# A nanobody against a bacterial acyl carrier protein

The starting design is a nanobody that sits on a largely helical face of its target, a bacterial acyl carrier protein.

Target sequence: MSLATRSDVEGAVINVANDMVAGWDIELPNGINAETRLMEDLSFESIDVVQFAVAIEQAVDRKGLPFEKLFMKDGEYVDDVELREVSEFLCRELGVH

Starting nanobody: QVQLVESGGGLVQAGGSLRLSCAASGFANDDLLMRWYRQAPGKEREWVAAIISANGDTYYADSVKGRFTISRDNAKNTVYLQMNSLKPEDTAVYYCNVFGYGRGGLVGDYWGQGTQVTVSA

The two are predicted to dock like this:
């Protein structure tokens, strides 16, 4: 998949999330979108965070991404992120504007 | 406290083999993405290989496929990098990295101190 735009990256992130939770027993009344949160909305546990990271790397064809940057702000842990924030992290790492 | 300690580096002639080890401790659980990186003089650090501890799936950079094998000893919290058919281009400091949850549930990338691998022509 060509990831030439920020919209392409966001679409890839949303697609990974949809694929990953397919068949999960969770309530998603508004579906999955850029405001969807990994922990609160998708009920991710630690294994899911790791598997999501790998699935993201495969979707963007880039390994070794510094995923801690997604969960750190000013040296402090954040305990949840939206898919928009995942997309923004990827745009920075991949050089997409 | 999370600790990652690499060992097994050294000087070897081209065509030779080395096995790197990384002893991991202090993680909250076994839901880990365990990786090896390397950094050659004057170059950016680059990813080499990864293993998902929960299911054993492995991934390799194209430059090392077929020559390097990442593995994990489930009983010892140790990850290995078996490096065969070594080339001078493999000369670098090799770093163990783990993406996972440390003590207290802090998710992050945790790094070892690195081990030098030098491959002579």
């Amino acid at each position: 998949m060509s990831l030439a735009t920020r919209s392409d990256v966001e679409g890839a992130v949303i697609n990974v999330a949809n694929d990953m939770v397919a068949g999960w027993d969770i309530e998603l009344p508004n579906g999955i979108n850029a405001e969807t949160r990994l922990m609160e909305d998708l009920s991710f546990e630690s294994i899911d965070v790791v598997q999501f990271a790998v699935a993201i790397e495969q979707a963007v064809d880039r390994k070794g991404l510094p995923f801690e940057k997604l969960f750190m702000k000013d040296g402090e842990y954040v305990d949840d992120v939206e898919l928009r924030e995942v997309s923004e992290f990827l745009c920075r790492e991949l050089g997409v504007h | 406290q999370v600790q990652l300690v690499e060992s097994g580096g050294g000087l070897v002639q081209a065509g030779g083999s080395l096995r790197l080890s990384c002893a991991a401790s202090g993680f909250a659980n076994d839901d880990l993405l365990m990786r090896w990186y390397r950094q050659a003089p004057g170059k950016e650090r680059e990813w080499v290989a990864a293993i998902i501890s929960a299911n054993g799936d492995t991934y390799y950079a194209d430059s090392v496929k077929g020559r390097f094998t990442i593995s994990r000893d489930n009983a010892k919290n140790t990850v290995y990098l078996q490096m065969n058919s070594l080339k001078p281009e493999d000369t670098a400091v090799y770093y163990c990295n783990v993406f996972g949850y440390g003590r207290g549930g802090l998710v992050g990338d945790y790094w070892g101190q690195g081990t030098q691998v030098t491959v002579s022509a």

Residues are numbered sequentially along each chain, without an antibody numbering scheme. All structures and binding changes here come from computation, not from measurement.

The nanobody's CDR1 hydrogen-bonds to target Ser46 through Asn29 and Asp31, while its Arg35 forms a salt bridge with target Glu57. CDR2 rests on the target's Ile47 and Val54, and framework residues Tyr37 and Trp47 meet the target loop around Gly64. CDR3 covers a hydrophobic patch formed by target Val49, Ala53, Phe67 and Phe71.

Each design is built from, and compared with, the best so far, called the incumbent. Replacements are always in the nanobody.

## Serine in place of Tyr101, tryptophan in place of Leu106, glutamate in place of Asp109

In CDR3, Tyr101 lies against target Ser46 and Val49, Leu106 touches target Tyr77, and Asp109 hydrogen-bonds to the target backbone at Phe67 and Glu68. With all three replaced, predicted binding is much weaker.

Ser101 only grazes Ser46, Trp106 shifts to target Met39 and Phe71, and Glu109 loses the bond to Phe67. Any of these could contribute.

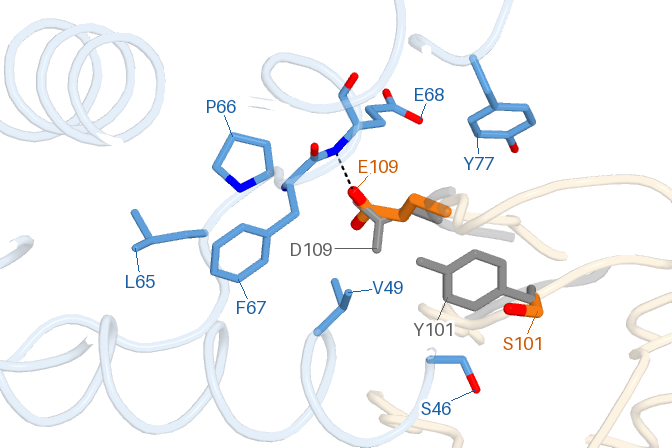
Glutamate at 109 and serine at 101 near target Ser46, Val49, Phe67 and Glu68, with old side chains gray, new ones orange and target residues blue. Throughout, dashed lines are the polar contacts of just the one model drawn; the description keeps to bonds found in a majority of the models.

## Arginine in place of Leu106

Leu106 rests against the ring of target Tyr77. Arginine here is predicted to diminish binding greatly.

It keeps that contact and adds a salt bridge to target Asp79, so the contacts do not explain the loss. A new charge pair does not guarantee a gain.

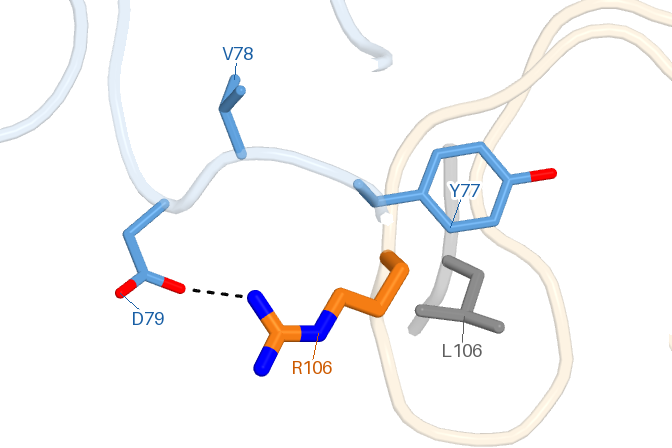
Arginine in place of Leu106, beside target Tyr77, Val78 and Asp79.

## Proline in place of Tyr101

The Tyr101 side chain spans target Ser46 and Val49. With proline, the modelled interaction gets far weaker.

Pro101 reaches only Ser46, and the nanobody's Asp109 loses a backbone hydrogen bond to target Glu68. Proline lacks an amide hydrogen and restricts the backbone, so it may distort CDR3 as well as removing an aromatic surface.

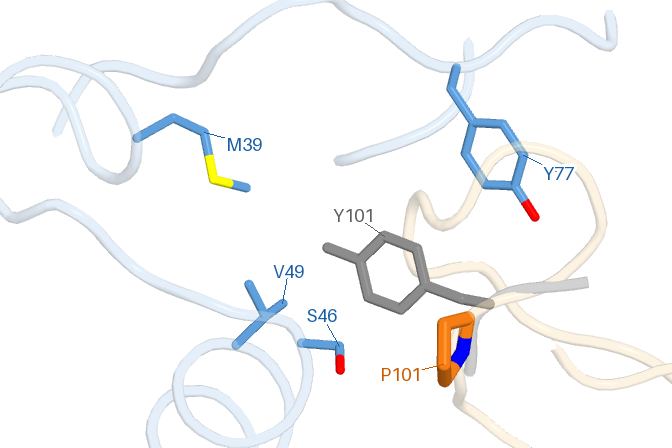
Proline in place of Tyr101, with target Met39, Ser46, Val49 and Tyr77.

## Leucine in place of Phe99

Phe99 of CDR3 nestles among target Val49, Ala53, Phe67 and Phe71. The predicted effect of leucine is strongly negative.

No reliable bound arrangement emerges, so new contacts cannot be described. Hydrophobicity alone seems insufficient; the patch probably needs the size and flat shape of the ring.

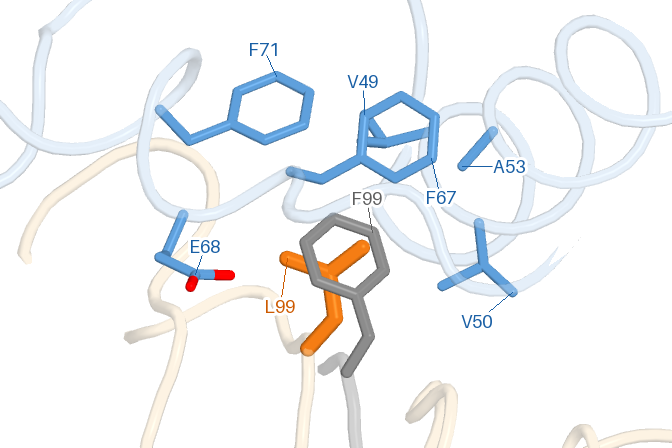
Leucine in place of Phe99, among target Val49, Ala53, Phe67 and Phe71.

## Isoleucine in place of Leu106

Leu106, the partner of target Tyr77, is exchanged for its isomer. This is expected to hurt binding.

Ile106 touches more of the target, adding Glu68, Phe71 and a backbone hydrogen bond to Tyr77. However, the nanobody's Phe99 leaves target Val49 and Ala53, and its Asn29 loses the bond to target Ser46. The local gain may come at the expense of the overall fit.

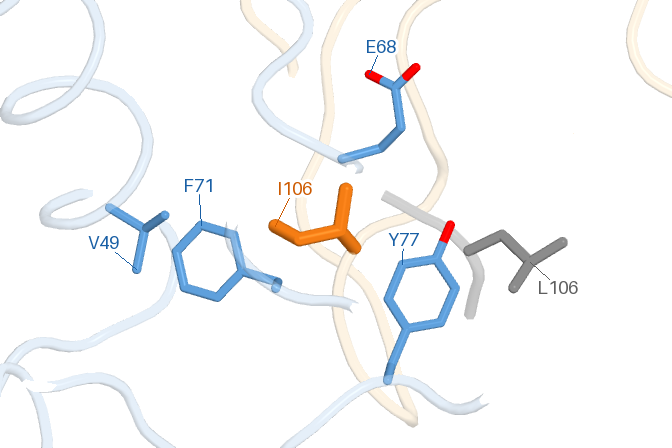
Isoleucine in place of Leu106 near target Glu68, Phe71 and Tyr77, with the old nanobody superimposed on the new pose.

## Alanine in place of Phe99

Alanine leaves only a methyl group where Phe99 meets the target's hydrophobic patch. Predicted binding is far weaker.

As with leucine, the complex cannot be modelled with confidence, which supports the inference that this ring anchors the interface.

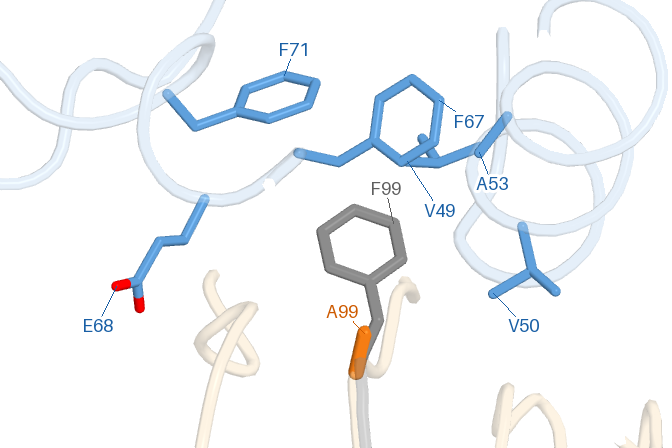
Alanine in place of Phe99, overlaid on the earlier pose near target Val49, Ala53, Phe67 and Phe71.

## Leucine in place of Asp31

Asp31 in CDR1 hydrogen-bonds to target Ser46 and also touches Ile47. Leucine is predicted to diminish binding sharply.

The nanobody finds no dependable placement. Leucine is similar in size but its side chain cannot accept a hydrogen bond, suggesting that this spot needs a polar partner.

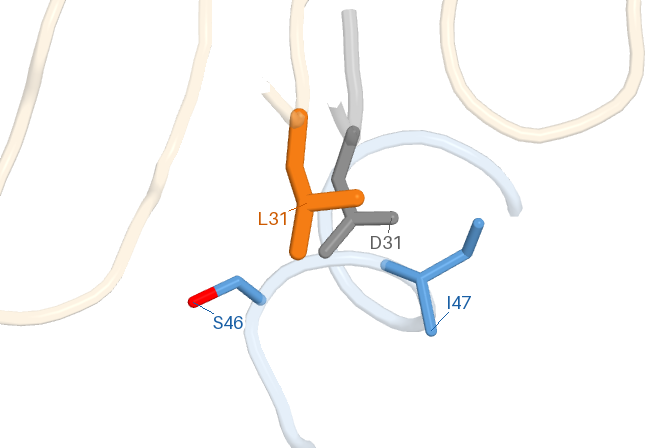
Leucine in place of Asp31, next to target Ser46 and Ile47.

## Valine in place of Tyr59

Tyr59 in CDR2 leans on target Val54. With valine, the modelled interaction gets much weaker.

Val59 touches target Lys63 instead. The shorter side chain probably cannot reach the helix, leaving its hydrophobic surface less well covered.

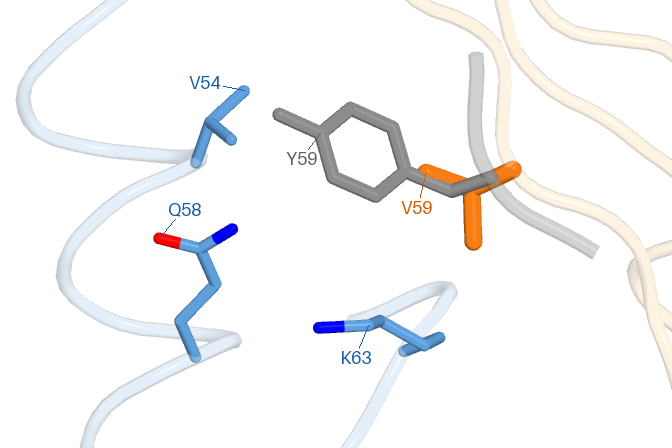
Valine in place of Tyr59, with target Val54, Gln58 and Lys63.

## Glutamine in place of Asp109

Asp109 bonds to the target backbone at Phe67 and Glu68, although it lies near the negative side chain of Glu68. Neutral glutamine is expected to hurt binding badly.

No trustworthy complex results. Relieving the repulsion apparently matters less than keeping a short carboxylate positioned to accept backbone hydrogen bonds.

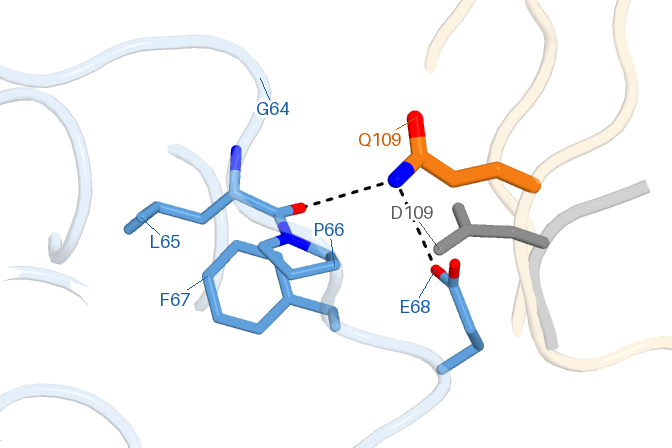
Glutamine in place of Asp109, along the target stretch from Gly64 to Glu68.

## Phenylalanine in place of Tyr101

Tyr101, which contacts target Ser46 and Val49, loses just its hydroxyl group. The predicted effect is large and negative.

Phe101 lies against target Val49 and Phe71, while the nanobody's Phe99 loses Val49 and Ala53, and its Asn29 no longer bonds to Ser46. In these surroundings the ring seems to settle differently and disturb other contacts.

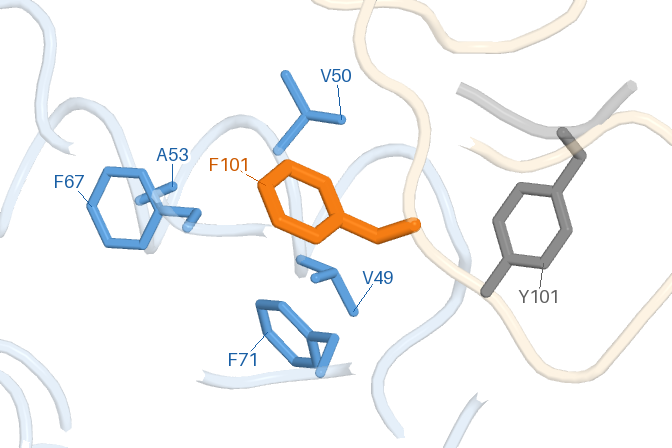
Phenylalanine in place of Tyr101 near target Val49, Ala53 and Phe71, with the old nanobody superimposed on the new pose.

## Leucine in place of Asp31 and Phe99, tyrosine in place of Asp109

The original residues engage target Ser46, the hydrophobic patch and the Phe67–Glu68 backbone, respectively. Replacing them together makes predicted binding far weaker.

The bound arrangement is again uncertain. Each leucine had that result alone, so the tyrosine's own effect cannot be judged.

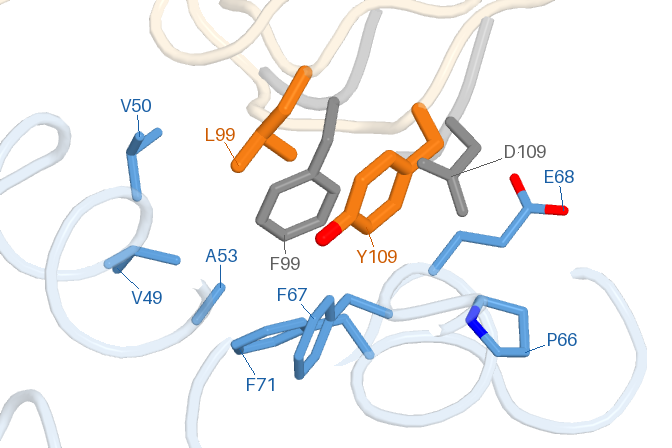
Tyrosine at 109 and leucine at 99, overlaid on the earlier pose near target Val49, Phe67, Glu68 and Phe71.

## Isoleucine in place of Val107

Val107 in CDR3 touches target Phe71. Isoleucine is predicted to boost binding, and this design becomes the incumbent.

Ile107 keeps Phe71 and also reaches target Val49. It retains valine's branching near the backbone, and the extra carbon probably fills space over the hydrophobic patch.

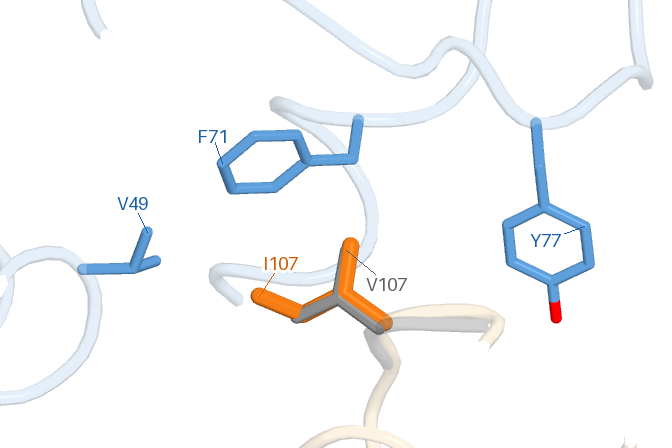
Isoleucine in place of Val107, with target Val49, Phe71 and Tyr77.

## Aspartate in place of Asn29

Asn29 hydrogen-bonds to target Ser46. When its amide becomes a carboxylate, the modelled interaction gets much weaker.

Asp29 hardly meets Ser46, and CDR3 loses its Ile107 contact with target Phe71 and its Asp109 hydrogen bonds to target Glu68. The amide may be needed as a donor, or another negative charge near the nanobody's Asp31 may be unfavorable.

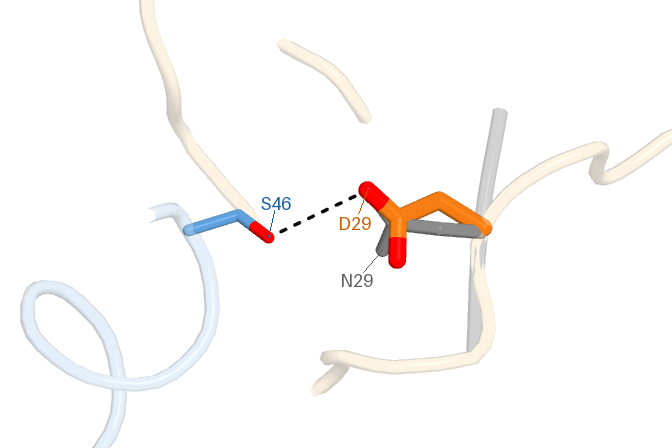
Aspartate in place of Asn29, beside target Ser46.

## Methionine in place of Leu32

Leu32 in CDR1 only brushes target Val50. Methionine is expected to hurt binding considerably.

Met32 is just as marginal, but other contacts shift. The nanobody's Leu33 and Ile52 gain Val50, while its Asn29 and Tyr101 lose their contacts with target Ser46 and Phe99 leaves target Val49. The effect therefore looks indirect.

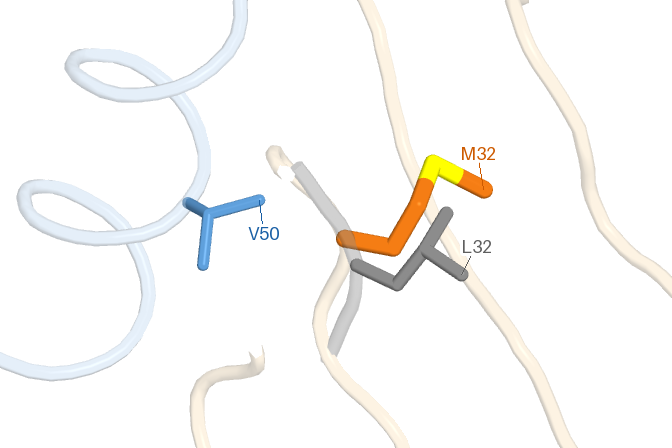
Methionine in place of Leu32, near target Val50.

## Valine in place of Ile52, phenylalanine in place of Tyr101, arginine in place of Leu106

In the incumbent, Ile52 of CDR2 touches target Val54, Tyr101 touches target Ser46, and Leu106 touches target Tyr77. With the three replacements, predicted binding is stronger, and all carry forward into a new incumbent.

Each position keeps its partner, and Phe101 adds target Val49. Both Phe101 and Arg106 were strongly unfavorable as single replacements in the starting design. Their effects apparently depend on context, which now includes Ile107 and Val52, and no one replacement can take the credit.

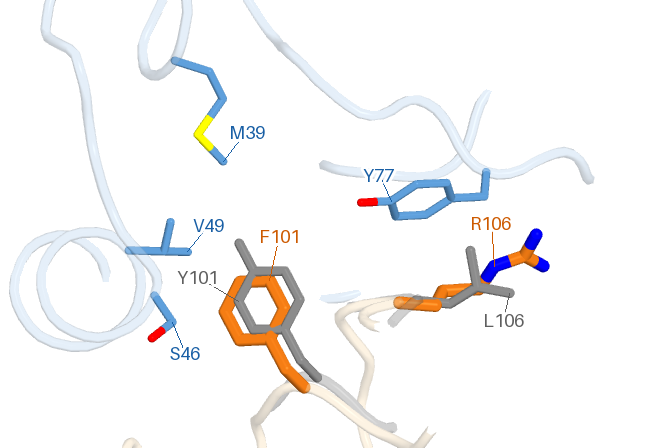
Phenylalanine at 101 and arginine at 106, with target Met39, Ser46, Val49 and Tyr77.

## Valine in place of Ala54

The nanobody's Ala54, in CDR2, sits against target Ile47. Valine leaves predicted binding essentially unchanged, so alanine stays.

The larger side chain touches the same residue and no new one. There seems to be room here, but little reward for filling it.

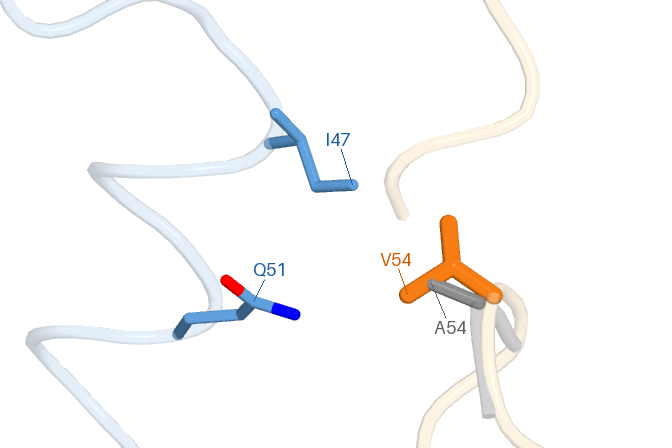
Valine in place of nanobody Ala54, near target Ile47 and Gln51.

## Lysine in place of Arg106

Arg106 lies against target Tyr77. With lysine, the predicted effect is negative, and arginine is retained.

Lys106 keeps the positive charge but makes only glancing contact with the ring. In this setting, arginine's flat guanidinium group may suit the aromatic surface better.

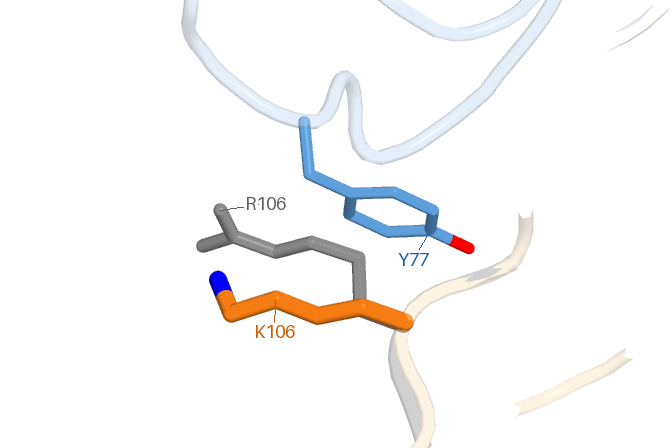
Lysine in place of Arg106, beside target Tyr77.

## Methionine in place of Leu32, alongside Val52, Phe101 and Arg106

Leu32 still barely reaches target Val50. In this background methionine is predicted to boost binding, and the design becomes the incumbent.

Met32 also only skims Val50, so direct contact does not explain the gain. The contacts lost when it was tried earlier now survive, suggesting that the altered surroundings accommodate it better.

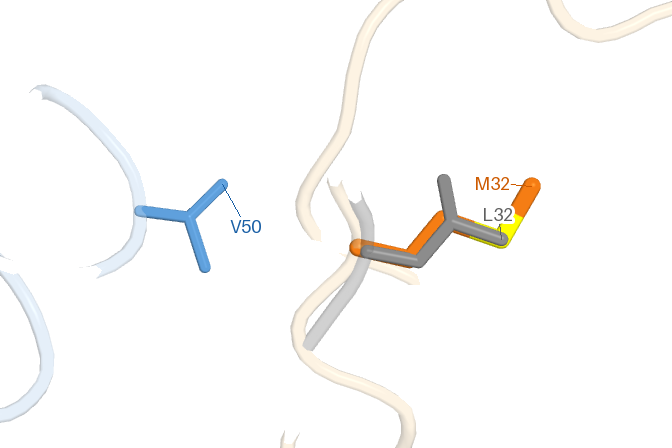
Methionine in place of Leu32, shown with target Val50.

## The resulting design

The best design carries Met32, Val52, Phe101, Arg106 and Ile107. Its predicted binding is much stronger than that of the starting nanobody, and its interface is modelled with confidence.

Final nanobody: QVQLVESGGGLVQAGGSLRLSCAASGFANDDMLMRWYRQAPGKEREWVAAIVSANGDTYYADSVKGRFTISRDNAKNTVYLQMNSLKPEDTAVYYCNVFGFGRGGRIGDYWGQGTQVTVSA

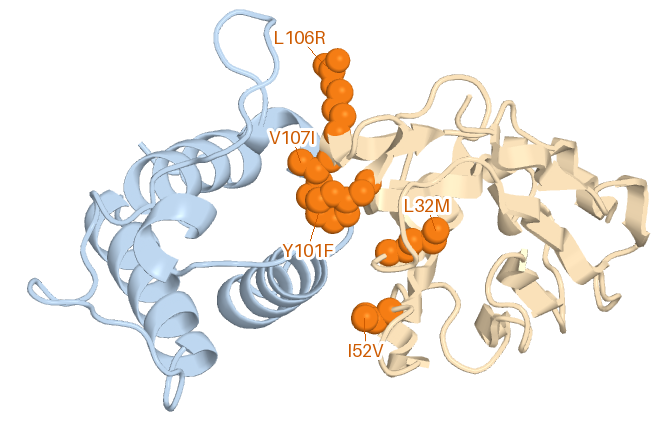
The whole final complex, with the target pale blue, the nanobody pale orange and side chains that differ from the start as orange spheres.

## What this target wants from a binder

The predictions favor covering the target's Val49, Ala53, Phe67 and Phe71 with an aromatic ring at nanobody position 99 and isoleucine at 107. They also favor large rings at 101, beside target Ser46 and Val49, and at 59, against target Val54.

Around this core, they favor precise polar partners: Asn29 and Asp31 for target Ser46, and Asp109 for the target backbone at Phe67 and Glu68. The nanobody's Arg35 salt bridge and framework contacts persist, but their importance is untested.

The predictions argue against shrinking the rings, exchanging those polar residues even for similar ones, or pursuing extra contacts that displace Phe99. Methionine at 32, phenylalanine at 101 and arginine at 106 are favored only in the right company, so each should be judged within the whole design.